# Fitting a minibinder to an arginine-lined helix and its neighboring loops

A row of arginines beside an exposed tyrosine poses a mixed chemical problem: a binder must accommodate both charged, well-hydrated groups and an aromatic ring. The target here, a DUF6415 family natural product biosynthesis protein from Streptomyces, presented such a site to an 88-residue minibinder. All structures and binding effects were predicted from computer models, not measured.

Target sequence: MQIGSDTCSALVTRALGPYNQKPDDVQVAHLVDDLLRHGEELLARVAEHEAAAAALADWHTLITEGPTDMPLGNWNHARALARTVRTFMRVLAPE

Starting binder: MRFRRAYRKYRKEYKQAERLLKKARRESGEDASDLVEEIFDILANILTPENLELHQAFLEKMREIFKDDEEIQAKIESFEAFLEEQVQ

Folding the sequences together gives this model.
Amino acid sequence: MQIGSDTCSALVTRALGPYNQKPDDVQVAHLVDDLLRHGEELLARVAEHEAAAAALADWHTLITEGPTDMPLGNWNHARALARTVRTFMRVLAPE
Amino acid sequence: MRFRRAYRKYRKEYKQAERLLKKARRESGEDASDLVEEIFDILANILTPENLELHQAFLEKMREIFKDDEEIQAKIESFEAFLEEQVQ
């Protein structure tokens, strides 16, 4: 069963892509929403791993503070979420 | 000068980017690339017309450090083009 893992990987790859390929604002908002949903689904599992403690703290900080009010704030928020989700996935991977 | 004022406003962010760069020069492959992307995110988040030149100086330092890494060179080139587009 690889569909869910491939979907998370695709989201992370898109969010962490080249800066000159930044999606438009609507697509960035969708990306943020998707990353939040998938990251939230992983929280209970990552909480069982000490290796994820720093990333889990980063996740909660990102959720609490939200994006900055700078012009690229939403895009950078999506990228920060993606890095955190990537860490979750790496910790949960078998090897 | 505008350069000093621009640096002072985001001193903490530039210092963090410098720390990540020192770490990245000791890494290779995917780990170095990940740290480079993290630096880009810091710089992009604080970008203003007043600090573009400072950002470009930082990127030039990165070009020298990673001169033998074509993938990182391409990432730097793409990011600098993006920065210039944003402040134009």

Each round mutated the parent, the best design so far. Residues belong to the binder unless marked as the target's.

## Round 1: glutamate 37 to lysine, phenylalanine 82 to asparagine

One would expect the Lys37/Asn82 variant to bind far more weakly than the parent. Glu37, on helix 2, had paired with target Arg79, while Phe82, on helix 4, had rested against target Tyr19, Asn20, Lys22 and Leu72. No reliable complex emerged; charge repulsion and loss of the ring were both plausible causes.

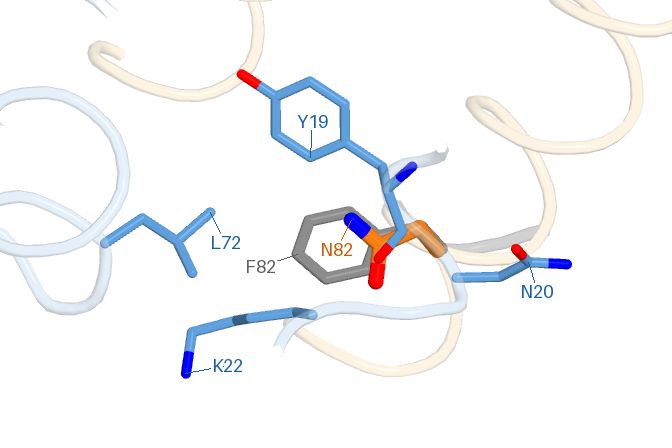
Phenylalanine 82 to asparagine, overlaid on the parent's pose, with the old side chain gray, the new one orange, and target Tyr19, Asn20, Lys22 and Leu72 blue. The close-ups each come from a single predicted structure, whose polar contacts are dashed; a bond that most other predictions lack is treated as absent in the text.

## Round 2: aspartate 34 to lysine, leucine 47 to asparagine

Predicted binding by the Lys34/Asn47 variant resembled that of the parent, which was retained. On helix 2, position 34 exchanged salt bridges to target Arg86 and Arg90 for packing against target Arg83. Glu30 picked up target Arg86, perhaps compensating. Loop residue 47 lost only a glancing contact with target Met70.

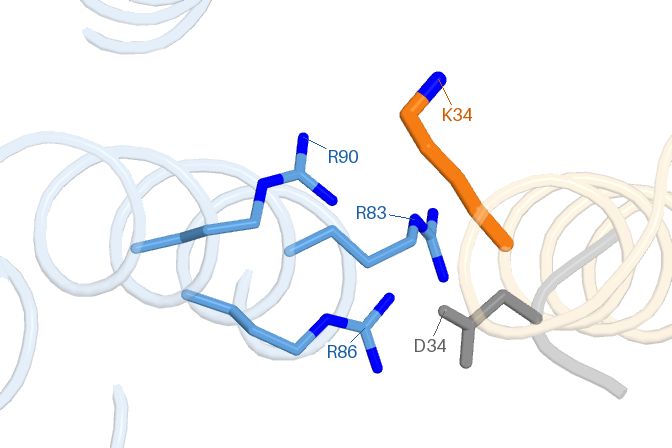
Aspartate 34 to lysine, with target Arg83, Arg86 and Arg90.

## Round 3: glutamate 37 to aspartate, asparagine 45 to aspartate

With Asp37 and Asp45, the binder was predicted to bind less avidly. One mutation shortened the acid facing target Arg79; the other charged a helix 2 residue that had hydrogen-bonded to target Thr68. The variant's placement was too uncertain to reveal which mattered.

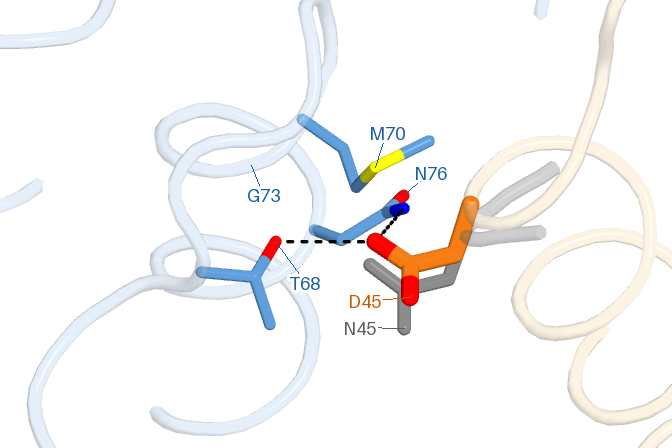
Asparagine 45 to aspartate, with target Thr68, Met70 and Asn76.

## Round 4: glutamate 37 to arginine, aspartate 41 to asparagine

One would expect much weaker binding from the Arg37/Asn41 variant than from the parent. Both acids had paired with target Arg79, and Asp41, also on helix 2, had engaged target Tyr19, Asn76 and Arg83 as well. No dependable structure resulted, but reversing one charge and removing another probably spoiled the electrostatic match.

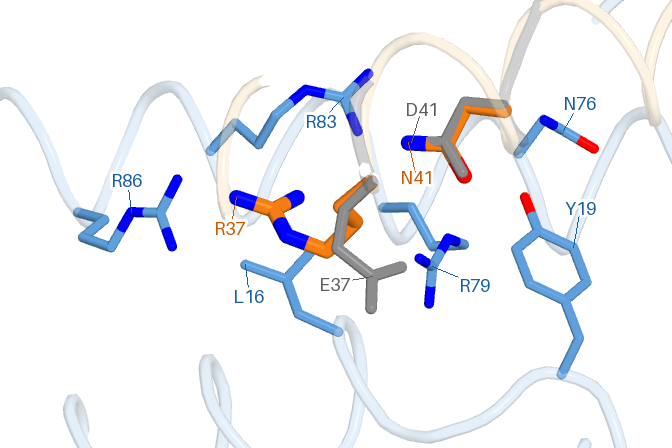
Glutamate 37 to arginine and aspartate 41 to asparagine, overlaid on the parent's pose near target Arg79 and Arg83.

## Round 5: phenylalanine 79 to tyrosine, phenylalanine 82 to isoleucine

Computed binding by the Tyr79/Ile82 variant trailed far behind the parent's. Both helix 4 phenylalanines had packed against target Tyr19. The variant could not be placed reliably, and the effects of the added hydroxyl and the missing ring were inseparable.

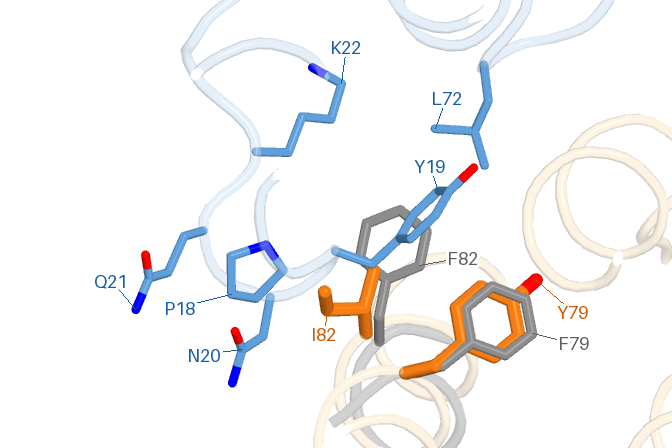
Phenylalanine 79 to tyrosine and phenylalanine 82 to isoleucine, overlaid on the parent's pose near target Tyr19, Asn20 and Leu72.

## Round 6: phenylalanine 40 to tyrosine, phenylalanine 82 to alanine

With Tyr40 and Ala82, the modelled binder held the target far less avidly. Phe40 had met target Tyr19 from helix 2, and the new contacts were uncertain. Removal of Phe82 had again accompanied a large loss, though always alongside another mutation.

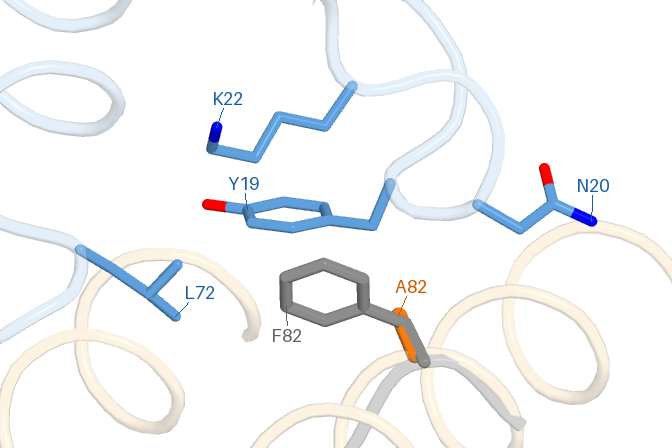
Phenylalanine 82 to alanine, overlaid on the parent's pose near target Tyr19, Asn20 and Leu72.

## Round 7: glutamate 37 to aspartate, glutamate 38 to methionine

One would expect the Asp37/Met38 variant to bind more tightly, and it became the parent. Asp37 kept the salt bridge to target Arg79, while neighboring Met38 packed against target Arg83, which Glu38 had only grazed. Methionine may suit arginine's hydrocarbon stem, although neither mutation was tested alone. Tolerance of Asp37 here cast suspicion on Asp45 in round 3.

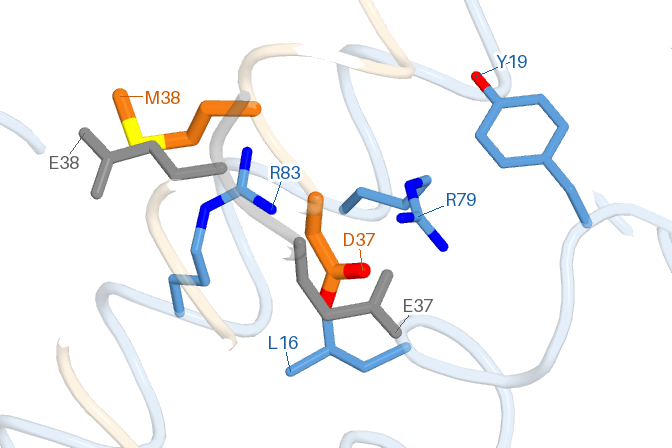
Glutamate 37 to aspartate and glutamate 38 to methionine, with target Arg79 and Arg83.

## Round 8: glutamate 30 to isoleucine, aspartate 34 to asparagine

Predicted binding by the Ile30/Asn34 variant fell short of the parent's. On helix 2, salt bridges from position 30 to target Arg86 and Arg90 gave way to packing, and that from position 34 to target Arg86 became a hydrogen bond. A new bridge from Asp31 to target Arg90 apparently could not offset the lost charges.

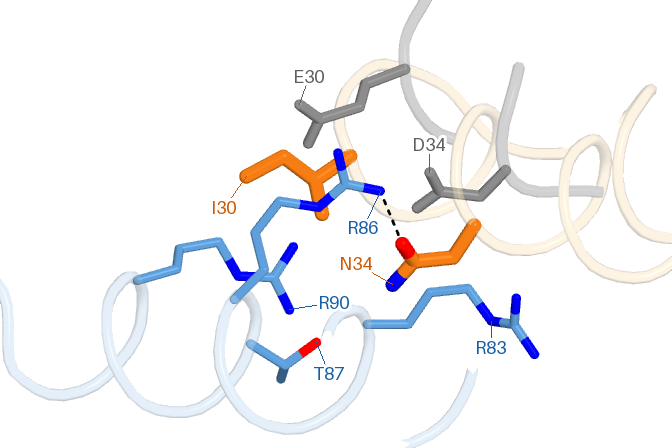
Glutamate 30 to isoleucine and aspartate 34 to asparagine, with target Arg83, Arg86 and Arg90.

## Round 9: methionine 38 to glutamate, aspartate 41 to serine

With Glu38 and Ser41, the binder was expected to bind less avidly. Serine kept a backbone hydrogen bond with target Asn76 but lost the salt bridges to target Arg79 and Arg83. Packing between position 38 and target Arg83 also faded, so either mutation could have contributed.

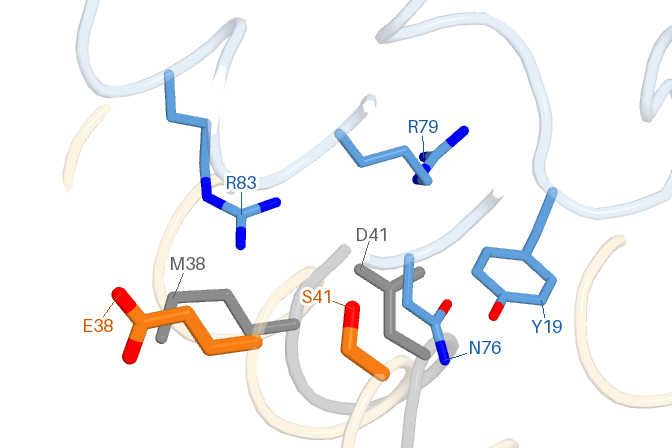
Methionine 38 to glutamate and aspartate 41 to serine, with target Asn76, Arg79 and Arg83.

## Round 10: aspartate 41 to glutamate, lysine 75 to isoleucine

One would expect the Glu41/Ile75 variant to bind far more tightly, and it replaced the parent. Glu41 preserved the bridges to target Arg79 and Arg83 and packed against target Tyr19, to which aspartate had hydrogen-bonded. On helix 4, Lys75 had brushed target Leu16, whereas Ile75 made no lasting contact. The longer acid thus seemed the likelier cause, but its effect was not isolated.

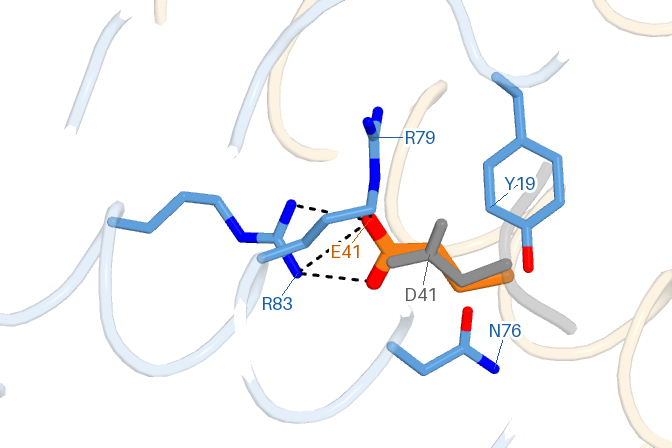
Aspartate 41 to glutamate, with target Tyr19, Asn76, Arg79 and Arg83.

## Round 11: aspartate 37 to alanine, alanine 44 to arginine

Modelled binding by the Ala37/Arg44 variant fell far below the parent's. Alanine could not pair with target Arg79, and a bulky cation replaced the helix 2 methyl group lying against target Tyr19. Lost attraction or crowding could have been responsible, but no trustworthy complex was available to show either.

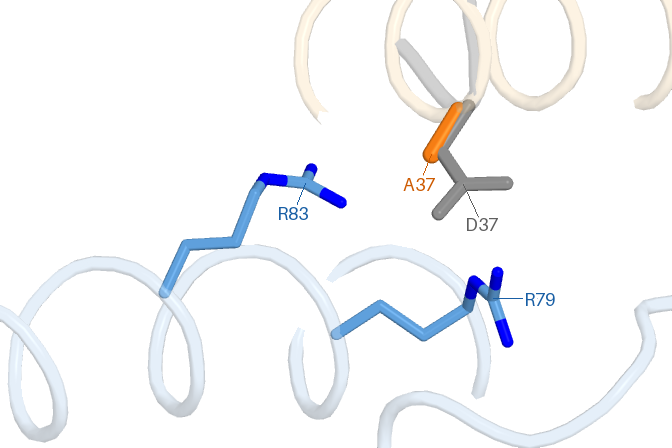
Aspartate 37 to alanine, overlaid on the parent's pose near target Arg79 and Arg83.

## Round 12: phenylalanine 82 to serine

With Ser82 alone, the binder was predicted to bind far less avidly. Serine still touched target Tyr19 but no longer target Asn20 or Leu72, and Glu41 lost contacts too. This isolated the importance of Phe82, whose ring probably helped seat the wider interface.

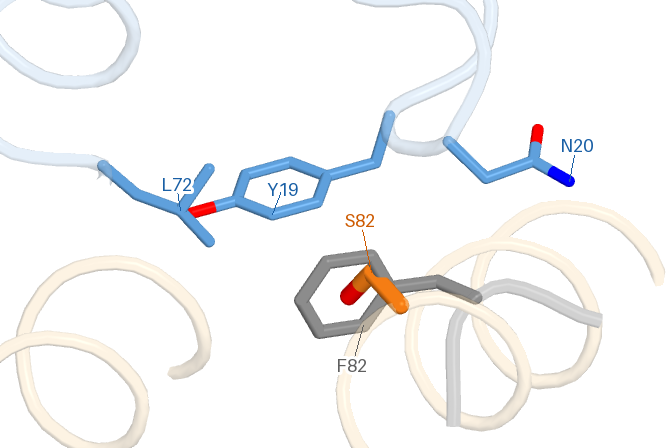
Phenylalanine 82 to serine, with target Tyr19, Asn20 and Leu72.

## Round 13: glutamate 41 to serine, asparagine 45 to aspartate

One would expect the Ser41/Asp45 variant to bind much more weakly than the parent. Ser41 gave up target Tyr19, Arg79 and Arg83. Asp45 hydrogen-bonded to target Thr68 and Asn76 but lost packing against target Met70. The added polar contact was apparently no substitute for what had gone.

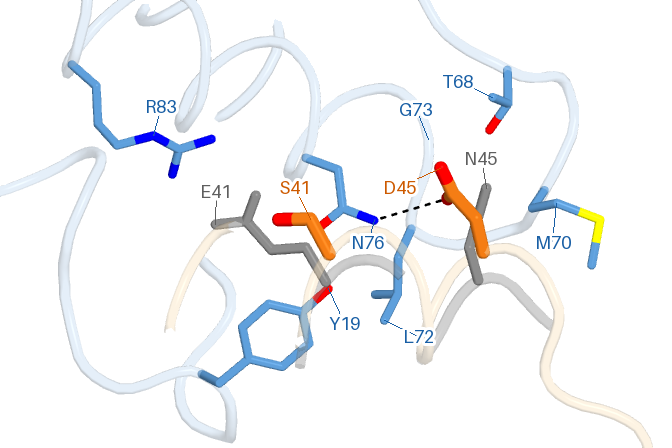
Glutamate 41 to serine and asparagine 45 to aspartate, with target Tyr19, Thr68, Asn76 and Arg83.

## Round 14: phenylalanine 79 to threonine

Computed binding by the Thr79 variant trailed that of the parent. Unlike phenylalanine, threonine scarcely reached target Tyr19, and Glu41 stopped packing against target Tyr19 and Arg79. Threonine's smaller size, polarity or β-branching might each have been to blame.

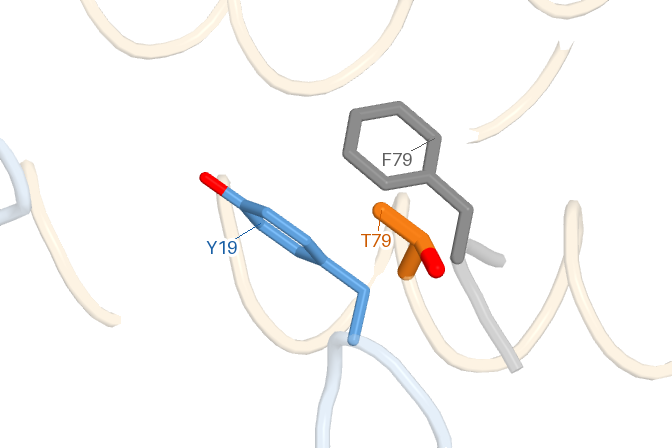
Phenylalanine 79 to threonine, with target Tyr19.

## Round 15: alanine 44 to proline

With Pro44, the prediction was for less avid binding. Proline kept contact with target Tyr19 and added target Leu72, but Phe79 lost its packing against that tyrosine. Lacking a backbone amide hydrogen, proline may well have distorted helix 2.

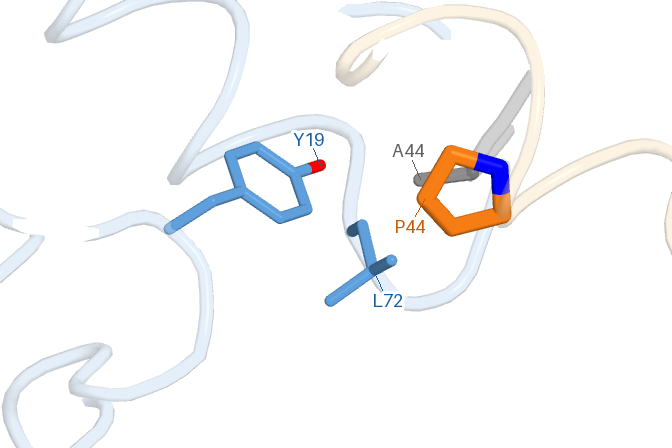
Alanine 44 to proline, with target Tyr19 and Leu72.

## Round 16: phenylalanine 79 to alanine

One would expect the Ala79 variant to bind more tightly, and it became the parent. Alanine made no persistent target contact, but Phe40 regained the packing against target Tyr19 that it had lost in round 10. Removing one ring perhaps made room for another. Threonine's earlier cost therefore probably reflected its polarity or poorer fit in a helix, since a small residue could serve here.

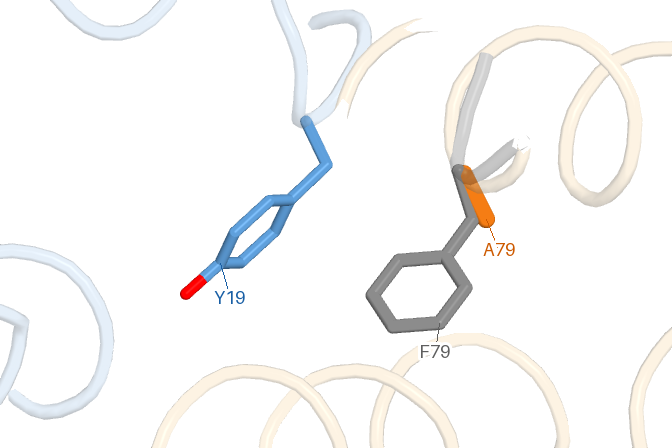
Phenylalanine 79 to alanine, with target Tyr19.

## Round 17: glutamate 85 to leucine

Predicted binding by the Leu85 variant resembled that of the parent, which was kept. Both side chains merely skimmed target Asn20 from helix 4, suggesting that this peripheral position contributed little.

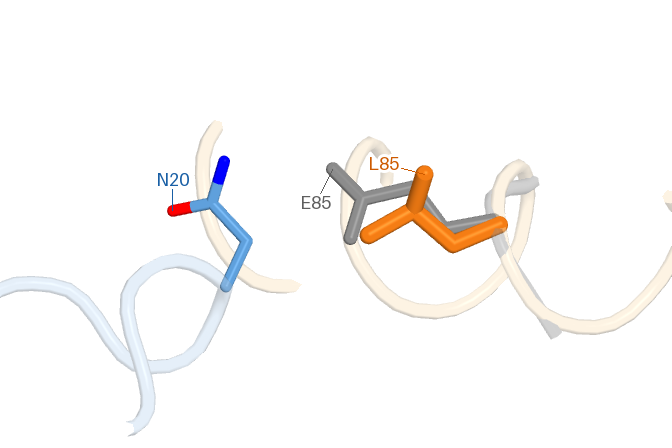
Glutamate 85 to leucine, with target Asn20.

## Round 18: alanine 44 to aspartate, asparagine 45 to arginine

With Asp44 and Arg45, the binder was expected to bind far less avidly. Ala44 had lain against target Tyr19, and Asn45 had met target Thr68 and Met70. Larger, charged groups may have been hard to accommodate there, but no reliable structure supported that inference.

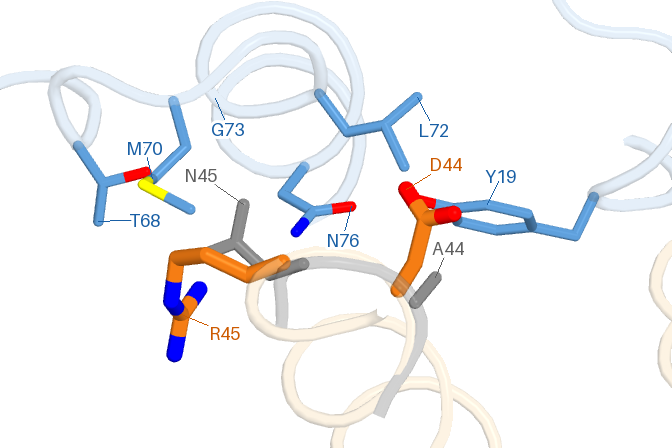
Alanine 44 to aspartate and asparagine 45 to arginine, overlaid on the parent's pose near target Tyr19, Thr68 and Met70.

## The resulting design

The best design came from round 16 and carried Asp37, Met38, Glu41, Ile75 and Ala79. Its interface was modelled with confidence, and its predicted binding far surpassed that of the start.

Final binder: MRFRRAYRKYRKEYKQAERLLKKARRESGEDASDLVDMIFEILANILTPENLELHQAFLEKMREIFKDDEEIQAIIESAEAFLEEQVQ

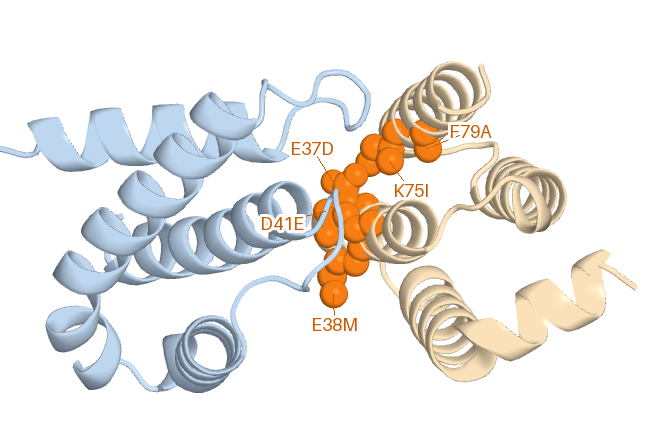
The final complex, with the target pale blue, the binder pale orange, and side chains differing from the start as orange spheres.

## What this target wants from a binder

The predictions favored acids at binder positions 30, 34, 37 and 41, forming a stripe opposite target Arg79, Arg83, Arg86 and Arg90. The best designs had glutamate at 41, combining salt bridges with packing against target Tyr19, and methionine at 38, lying along target Arg83. Around the target's tyrosine, the models favored phenylalanine at 82 and alanine at 44 and 79, with Phe40 supplying further packing. Neutral, polar Asn45 met target Thr68 and Met70.

The predictions argued against losing the ring at 82 or placing proline at 44 or threonine at 79. Paired mutations also cautioned, less conclusively, against neutralizing the acids, reversing the charge at 37, or introducing charge at 44 or 45.